User: The target is an FeS cluster biogenesis domain-containing protein from Thermoactinomycetaceae. Its strands and loops mix greasy side chains with polar groups, so how can a helical minibinder of 79 residues cover the former without leaving the latter stripped of water and unpaired?

Target sequence: MQVLISKEAEQAIQRKIPQESPAVLRLSATDDGCGCGATVLYEFNWDYPRPEDVQIPFYGFTLVYDPDSEVYFDPRVKIDYDPSRDSFTVHSDGQIYLMNIRL

Starting binder: QSLKERFLGIELDLSKKSIEELMELWNELVDEFPDLQDDKSPYSPQQLFQGLASAQRRGDKAQADKLKAKLKEFVEAAQ

A model of the two together, with the target as the first chain:
């Protein structure tokens, strides 16, 4: 899985890095199951590192995902930032995973 | 017709909306009901909205109906 972060998003993430380390930026997708059926649940938030994480280094922070999450994303995932709403969008060319989400 | 009534209507169909149109509609709802954006739990209102759009696009009517009902509960509670 390739993750592309816009320059604006990268700079915004750098300003939002938690003061208490260690923290990684987690992108995750899970299938189910808490009563909504076969819904994929996407998350984008700070978290603690886990042993199985795939790590993608960026300037000033590390993005991680669990290998099992990869099947729920297209091969190229894009992260953009809207400064007027102080929020992020996570998407591919063909679908949106998260919109207007704050860190 | 209020934005809330549009969202609670049986005619809510997201399947033909572009990504930009979906973001604009969600942003309008959050502008009126800001508490909807701040929930980061699983099955948050944002997650339900995204899931509804996906289910409707792939034609999964049963899942779309479930997700729509859940999303309507959050929108009604946001009064």
């Amino acid at each position: 899985m390739q993750v592309l972060i816009s320059k604006e998003a990268e700079q915004a993430i750098q300003r939002k890095i938690p003061q208490e380390s260690p923290a990684v930026l987690r992108l995750s997708a899970t299938d189910d199951g808490c009563g909504c059926g076969a819904t994929v649940l996407y998350e984008f938030n700070w978290d603690y590192p886990r042993p199985e994480d795939v790590q993608i280094p960026f300037y000033g922070f590390t993005l991680v995902y669990d290998p099992d999450s990869e099947v729920y994303f297209d091969p190229r995932v894009k992260i953009d930032y809207d400064p007027s709403r102080d929020s992020f969008t996570v998407h591919s060319d063909g679908q949106i995973y998260l919109m207007n989400i704050r860190l | 017709q209020s934005l809330k009534e549009r969202f609670l209507g049986i005619e809510l169909d997201l399947s033909k909306k572009s990504i930009e149109e979906l973001m604009e509609l969600w942003n309008e709802l959050v502008d009126e009901f800001p508490d909807l954006q701040d929930d980061k739990s699983p099955y948050s209102p944002q997650q339900l909205f995204q899931g509804l759009a996906s289910a409707q696009r792939r034609g999964d009517k049963a899942q779309a109906d479930k997700l729509k009902a859940k999303l309507k509960e959050f929108v009604e509670a946001a009064q």

Advisor: Comparing mutants with the best design so far offers clues. All structures and outcomes here are computed, not measured. The starting binder has no reliably predicted placement on the target, so its contacts are unknown.

User: What does Q47V, in the binder's helix 3, do?

Advisor: Computed binding goes down. Valine gives up glutamine's hydrogen bonding and suits a helix less well, but with neither design reliably placed, the cause is uncertain.

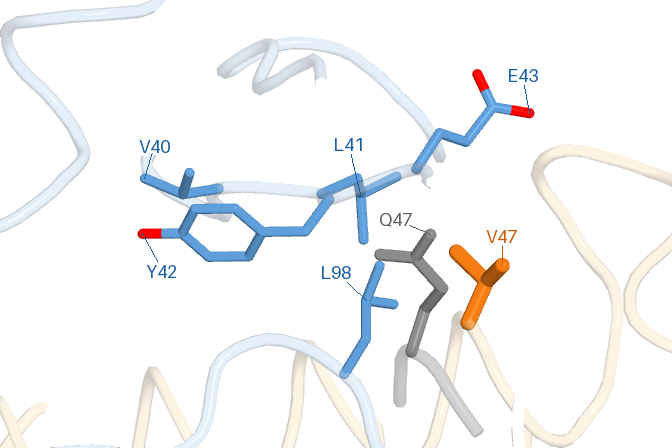
Binder swap Q47V near target L41 and Y42, with the old side chain gray, the new one orange and target residues blue. These views use one predicted model apiece and draw its polar contacts as dashes; a bond that most other predictions lack is treated as absent in the text.

User: Back on the starting design, what about L22I in helix 2, Q37N and P42F in a loop, and K70L in helix 4?

Advisor: This mutant underperforms in silico. Despite the added hydrophobic surface, its position stays uncertain, and no single swap can be blamed.

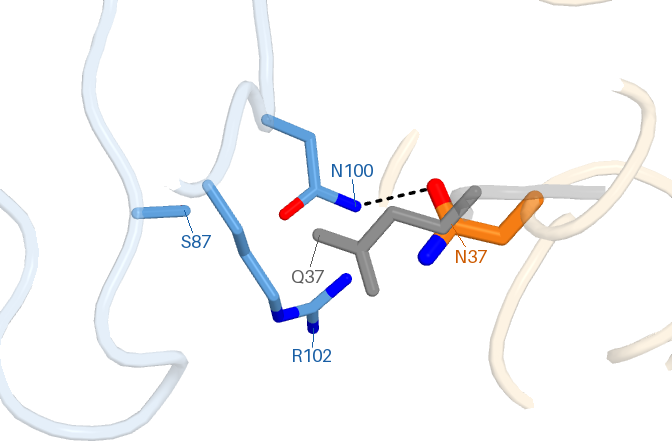
Binder swap Q37N with target S87, N100 and R102.

User: And V30A and D31N in helix 2, with L67M in helix 4?

Advisor: Predicted affinity falls. The swaps shrink a greasy side chain, remove a charge and add flexibility, but there are no dependable contacts to explain the result.

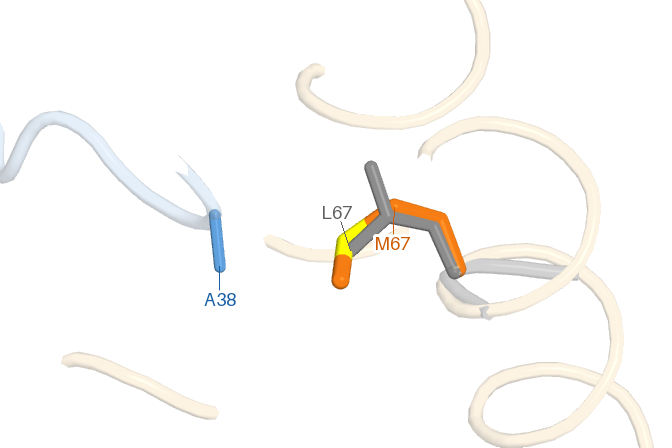
Binder swap L67M, overlaid near target A38.

User: Suppose L22Y in helix 2 and K40E in the loop join Q50M and R57Y in helix 3?

Advisor: That is a predicted loss. Adding aromatic rings and shifting the charge toward negative leaves the binder without a settled position.

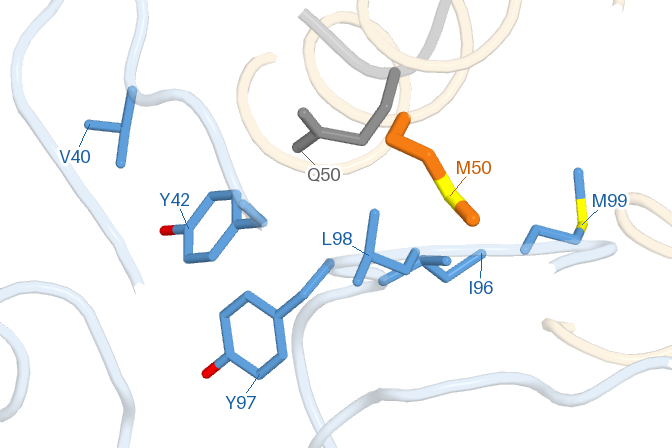
Binder swap Q50M beside target I96, Y97, L98 and M99.

User: What about the loop swap D39N alone?

Advisor: Computed binding drops. Asparagine keeps aspartate's shape while trading its charge for a hydrogen-bond donor, but the docking remains too uncertain to suggest a reason.

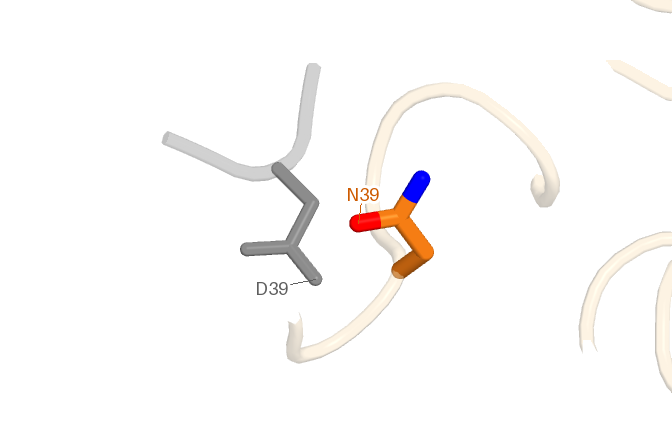
Binder swap D39N, overlaid, with no target residue close enough to draw.

User: How does D31N fare with Q47H, L48M and R58S in helix 3?

Advisor: It underperforms the starting design in silico, again without a trustworthy interface to interpret. The start remains the best design so far.

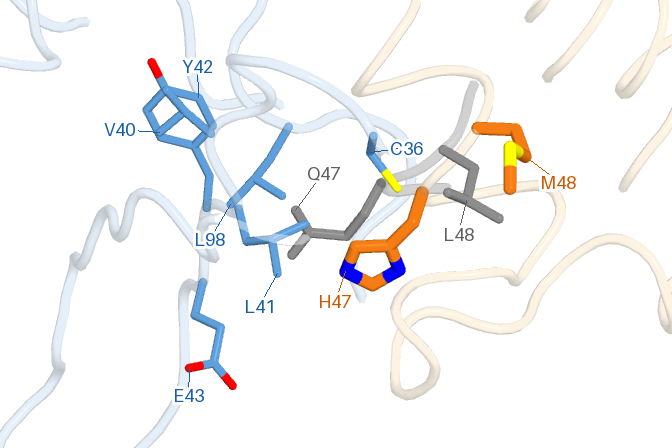
Binder swaps Q47H and L48M near target V40, L41 and Y42.

User: What if V30I in helix 2 and D39N in the loop accompany Q50N and S54N in helix 3?

Advisor: Predicted affinity rises sharply, and the binder takes a defined position. Its I30 rests against target N100. Binder N39 hydrogen-bonds to the backbone of target M99 and touches I101. Binder N50 lies against target I96, while binder N54 contacts target Q95 and hydrogen-bonds to the I96 backbone.

Short amides can both donate and accept hydrogen bonds, which probably suits this exposed stretch of backbone. D39N was a predicted loss alone, so it is insufficient by itself, and credit belongs to the combination. All four swaps carry forward.

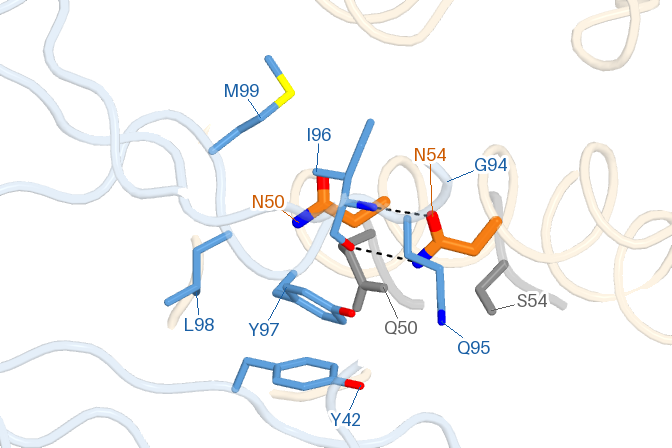
Binder swaps Q50N and S54N along target G94 to M99.

User: On that design, take I19A and M23L in helix 2, Y43E in the loop and R57Q in helix 3. Binder I19 touches target Q95 and I96, and binder M23 covers target T89, H91, I96 and M99. Binder Y43 grazes target D32, while binder R57 lies against target G94 and hydrogen-bonds to its backbone.

Advisor: The predicted loss is large, and the binder shifts. Its A19 and E43 hold no lasting contacts, L23 keeps only target I96 and M99, and Q57 hydrogen-bonds to the target's I96 backbone. Binder Q37 gains hydrogen bonds to target S87 and the N100 backbone, and binder I30 moves from target N100 to R85, but binder N39 loses its contacts. Thinner hydrophobic cover plausibly contributes, though the swaps are not separated.

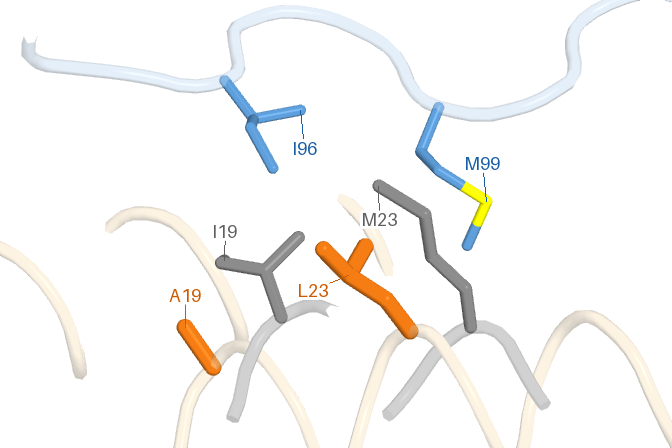
Binder swaps M23L and I19A, overlaid beside target I96 and M99.

User: What about N27L, N39Q, F49L and L67N? In helix 2, binder N27 touches target R85 and hydrogen-bonds to N100. Binder N39 holds the target's M99 backbone and touches I101. Binder F49, in helix 3, leans on target M99, and binder L67 has no lasting partner on the target.

Advisor: Computed binding goes down steeply, and the placement becomes unreliable. Leucine cannot replace N27's hydrogen bond or F49's broad ring, glutamine may overreach at 39, and a polar residue at 67 could disturb the fold. Any of these might contribute.

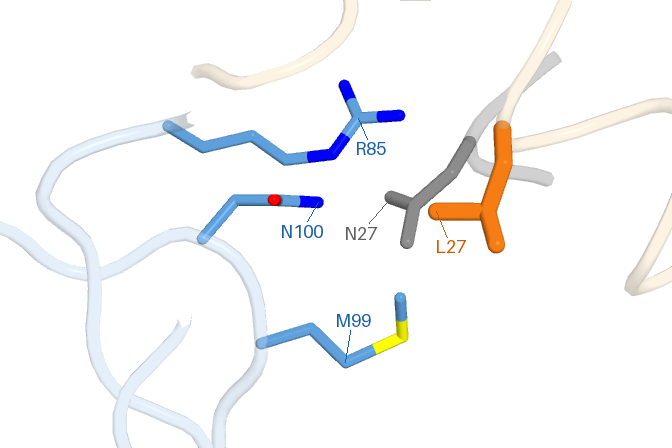
Binder swap N27L, overlaid beside target R85, M99 and N100.

User: The binder's loop residue P42 sits against target L41. What does P42M do?

Advisor: Predicted affinity falls a long way. Binder M42 touches target D32 instead, and binder Y43 gains a hydrogen bond to D32 and contact with target C34. Meanwhile, binder Q37 loses its hydrogen bond to target R102. Proline's ring restricts the backbone, so it likely holds this loop in a useful shape, which the new contacts do not make up for.

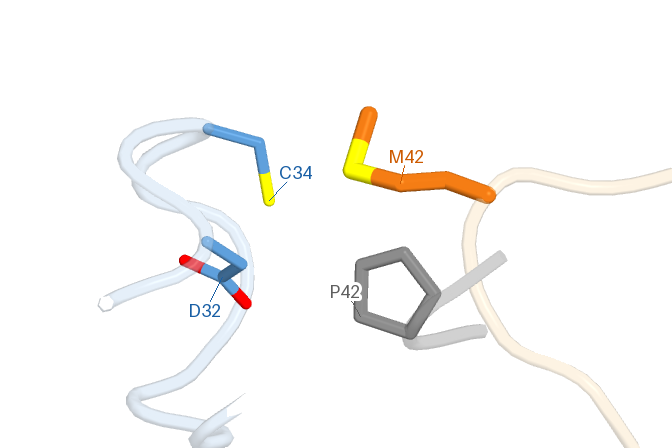
Binder swap P42M, overlaid near target D32 and C34.

User: Consider D31Q with Q46E, A53G and N54F in helix 3. Binder D31 forms a salt bridge with target R85, and binder Q46 touches target M99 and hydrogen-bonds to N100. Binder A53 brushes target I96, and binder N54 meets target Q95 and the I96 backbone.

Advisor: This mutant underperforms badly in silico, with no dependable docking left. Phenylalanine cannot supply N54's side-chain hydrogen bond, glutamate puts charge beside target M99, and glycine may loosen the helix. Their shares, and that of removing the charge at 31, are unresolved.

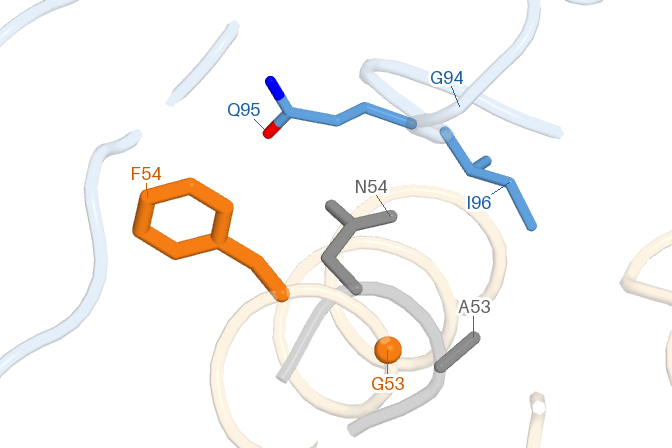
Binder swaps N54F and A53G, overlaid beside target G94, Q95 and I96.

User: Binder G51, in helix 3, makes no persistent contact with the target. What happens with G51R?

Advisor: Computed binding goes up. Binder R51 hydrogen-bonds to the backbone of target A38. Its long side chain apparently brings a donor within reach of that loop, and replacing glycine may also steady the helix. G51R joins the best design so far.

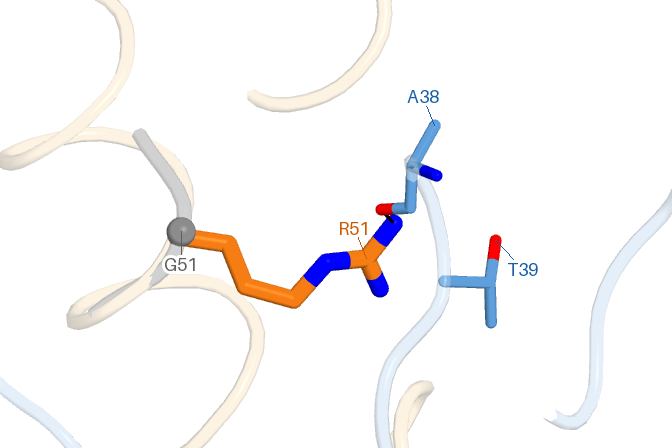
Binder swap G51R beside target A38 and T39.

User: How about Q37L, N39G, N50Q and N54H together? Binder Q37 hydrogen-bonds to target R102, and binder N39 now bonds to the backbone of target M99 and N100 while touching I101. Binder N50 rests on target I96, and binder N54 still meets target Q95 and the I96 backbone.

Advisor: The result is a heavy predicted loss, and the binder's position turns uncertain. Leucine and glycine remove side-chain hydrogen bonding from the loop, while glutamine and histidine change the reach of the polar groups on helix 3. The fit may depend on short amides, but no one position is singled out.

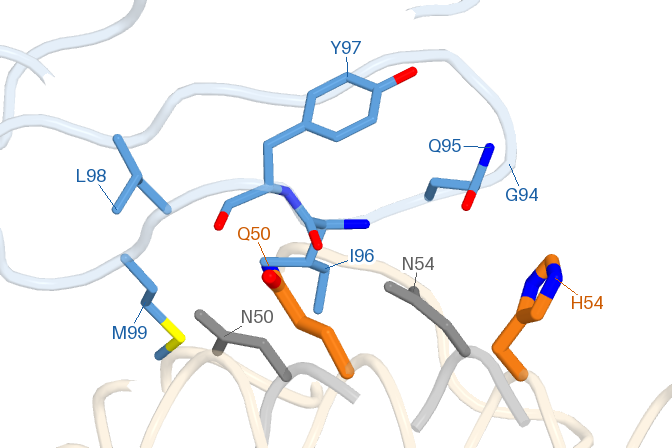
Binder swaps N54H and N50Q, overlaid along target G94 to M99.

User: What of L22S, R51K and R58K? Binder R51 bonds to the target's A38 backbone, whereas binder L22 and R58 have no stable target contacts.

Advisor: Predicted affinity rises greatly. Binder K51 lies against target A38 and hydrogen-bonds to the backbone of both A38 and V40. Binder K58 just brushes target Q95, and binder S22 stays out of contact. Elsewhere, binder I19 gains contact with target G94 and Q95, and binder N50 bonds to the target's Y97 backbone, although binder N39 loses its bond to the N100 backbone.

Lysine's compact charged tip may fit among the loop's carbonyls better than arginine's flat one, but the other swaps could also matter. All three carry forward.

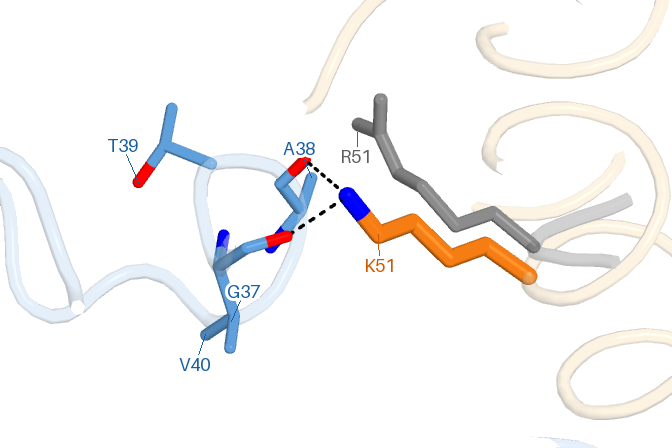
Binder swap R51K with target G37, A38, T39 and V40.

User: With binder K51 holding the backbone of target A38 and V40, what does K51G do?

Advisor: Computed binding goes down. Glycine makes no lasting contact with that loop. This single swap agrees with G51R in suggesting that a long donor helps here, though it does not establish lysine's advantage over arginine. K51 stays.

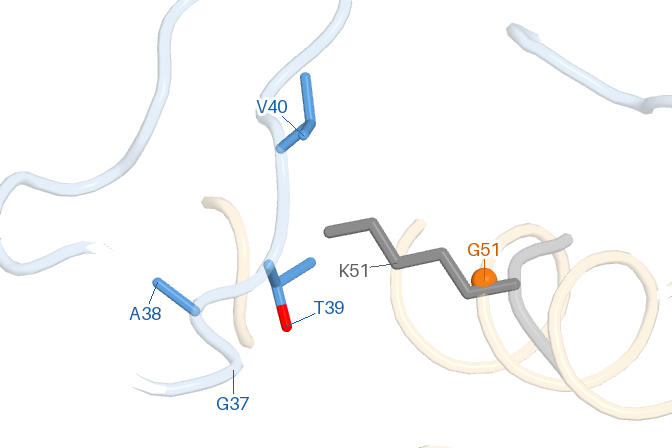
Binder swap K51G with target G37, A38, T39 and V40.

User: Binder D31, in helix 2, still forms its salt bridge with target R85. What about D31Y?

Advisor: Predicted affinity is essentially unchanged. Binder Y31 keeps no regular contact with the target, so the salt bridge seems dispensable, perhaps because water competes well for those charges. D31 is retained.

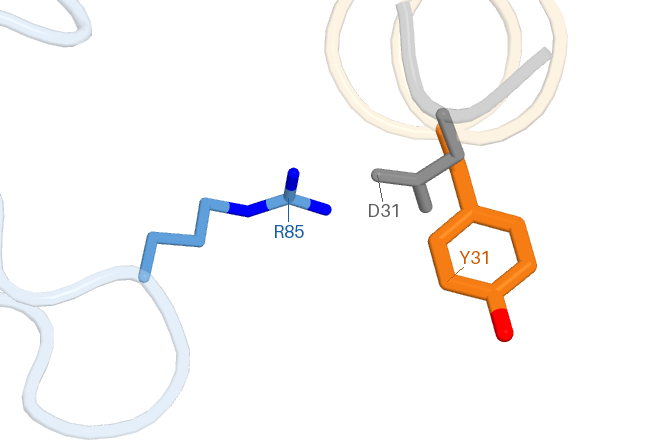
Binder swap D31Y beside target R85.

User: Which design comes out best, and what does this target want?

Advisor: The best carries L22S, V30I, D39N, Q50N, G51K, S54N and R58K. It far outperforms the start in silico and has a confidently predicted interface.

Final binder: QSLKERFLGIELDLSKKSIEESMELWNELIDEFPDLQDNKSPYSPQQLFNKLANAQRKGDKAQADKLKAKLKEFVEAAQ

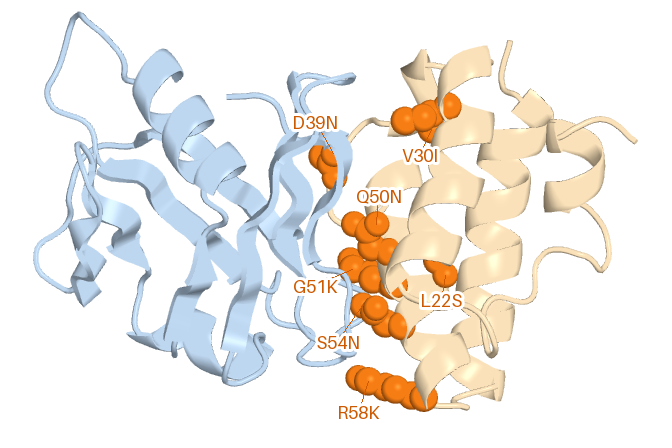
The whole final complex, with the target pale blue, the binder pale orange and side chains that differ from the start as orange spheres.

The predictions favor hydrophobic cover surrounded by hydrogen bonds to the target's backbone. Binder I19 and M23 cover target I96, and binder M23, W26 and F49 gather around target M99. Short amides at binder 39, 50 and 54 pair with the backbone of target M99, Y97 and I96, respectively. Binder N27 and Q46 engage target N100, and binder Q37 reaches target R102. Support for these positions comes from contacts and grouped swaps, so their individual importance is uncertain.

Single swaps give firmer evidence for proline at binder 42, against target T39 and L41, and a long, positively charged donor at binder 51, reaching the target's loop around A38. The acid at binder 31 appears optional. The predictions disfavor methionine at 42, glycine at 51, and combinations that trim the hydrophobic cover or replace the interface amides with greasy, acidic or differently sized side chains.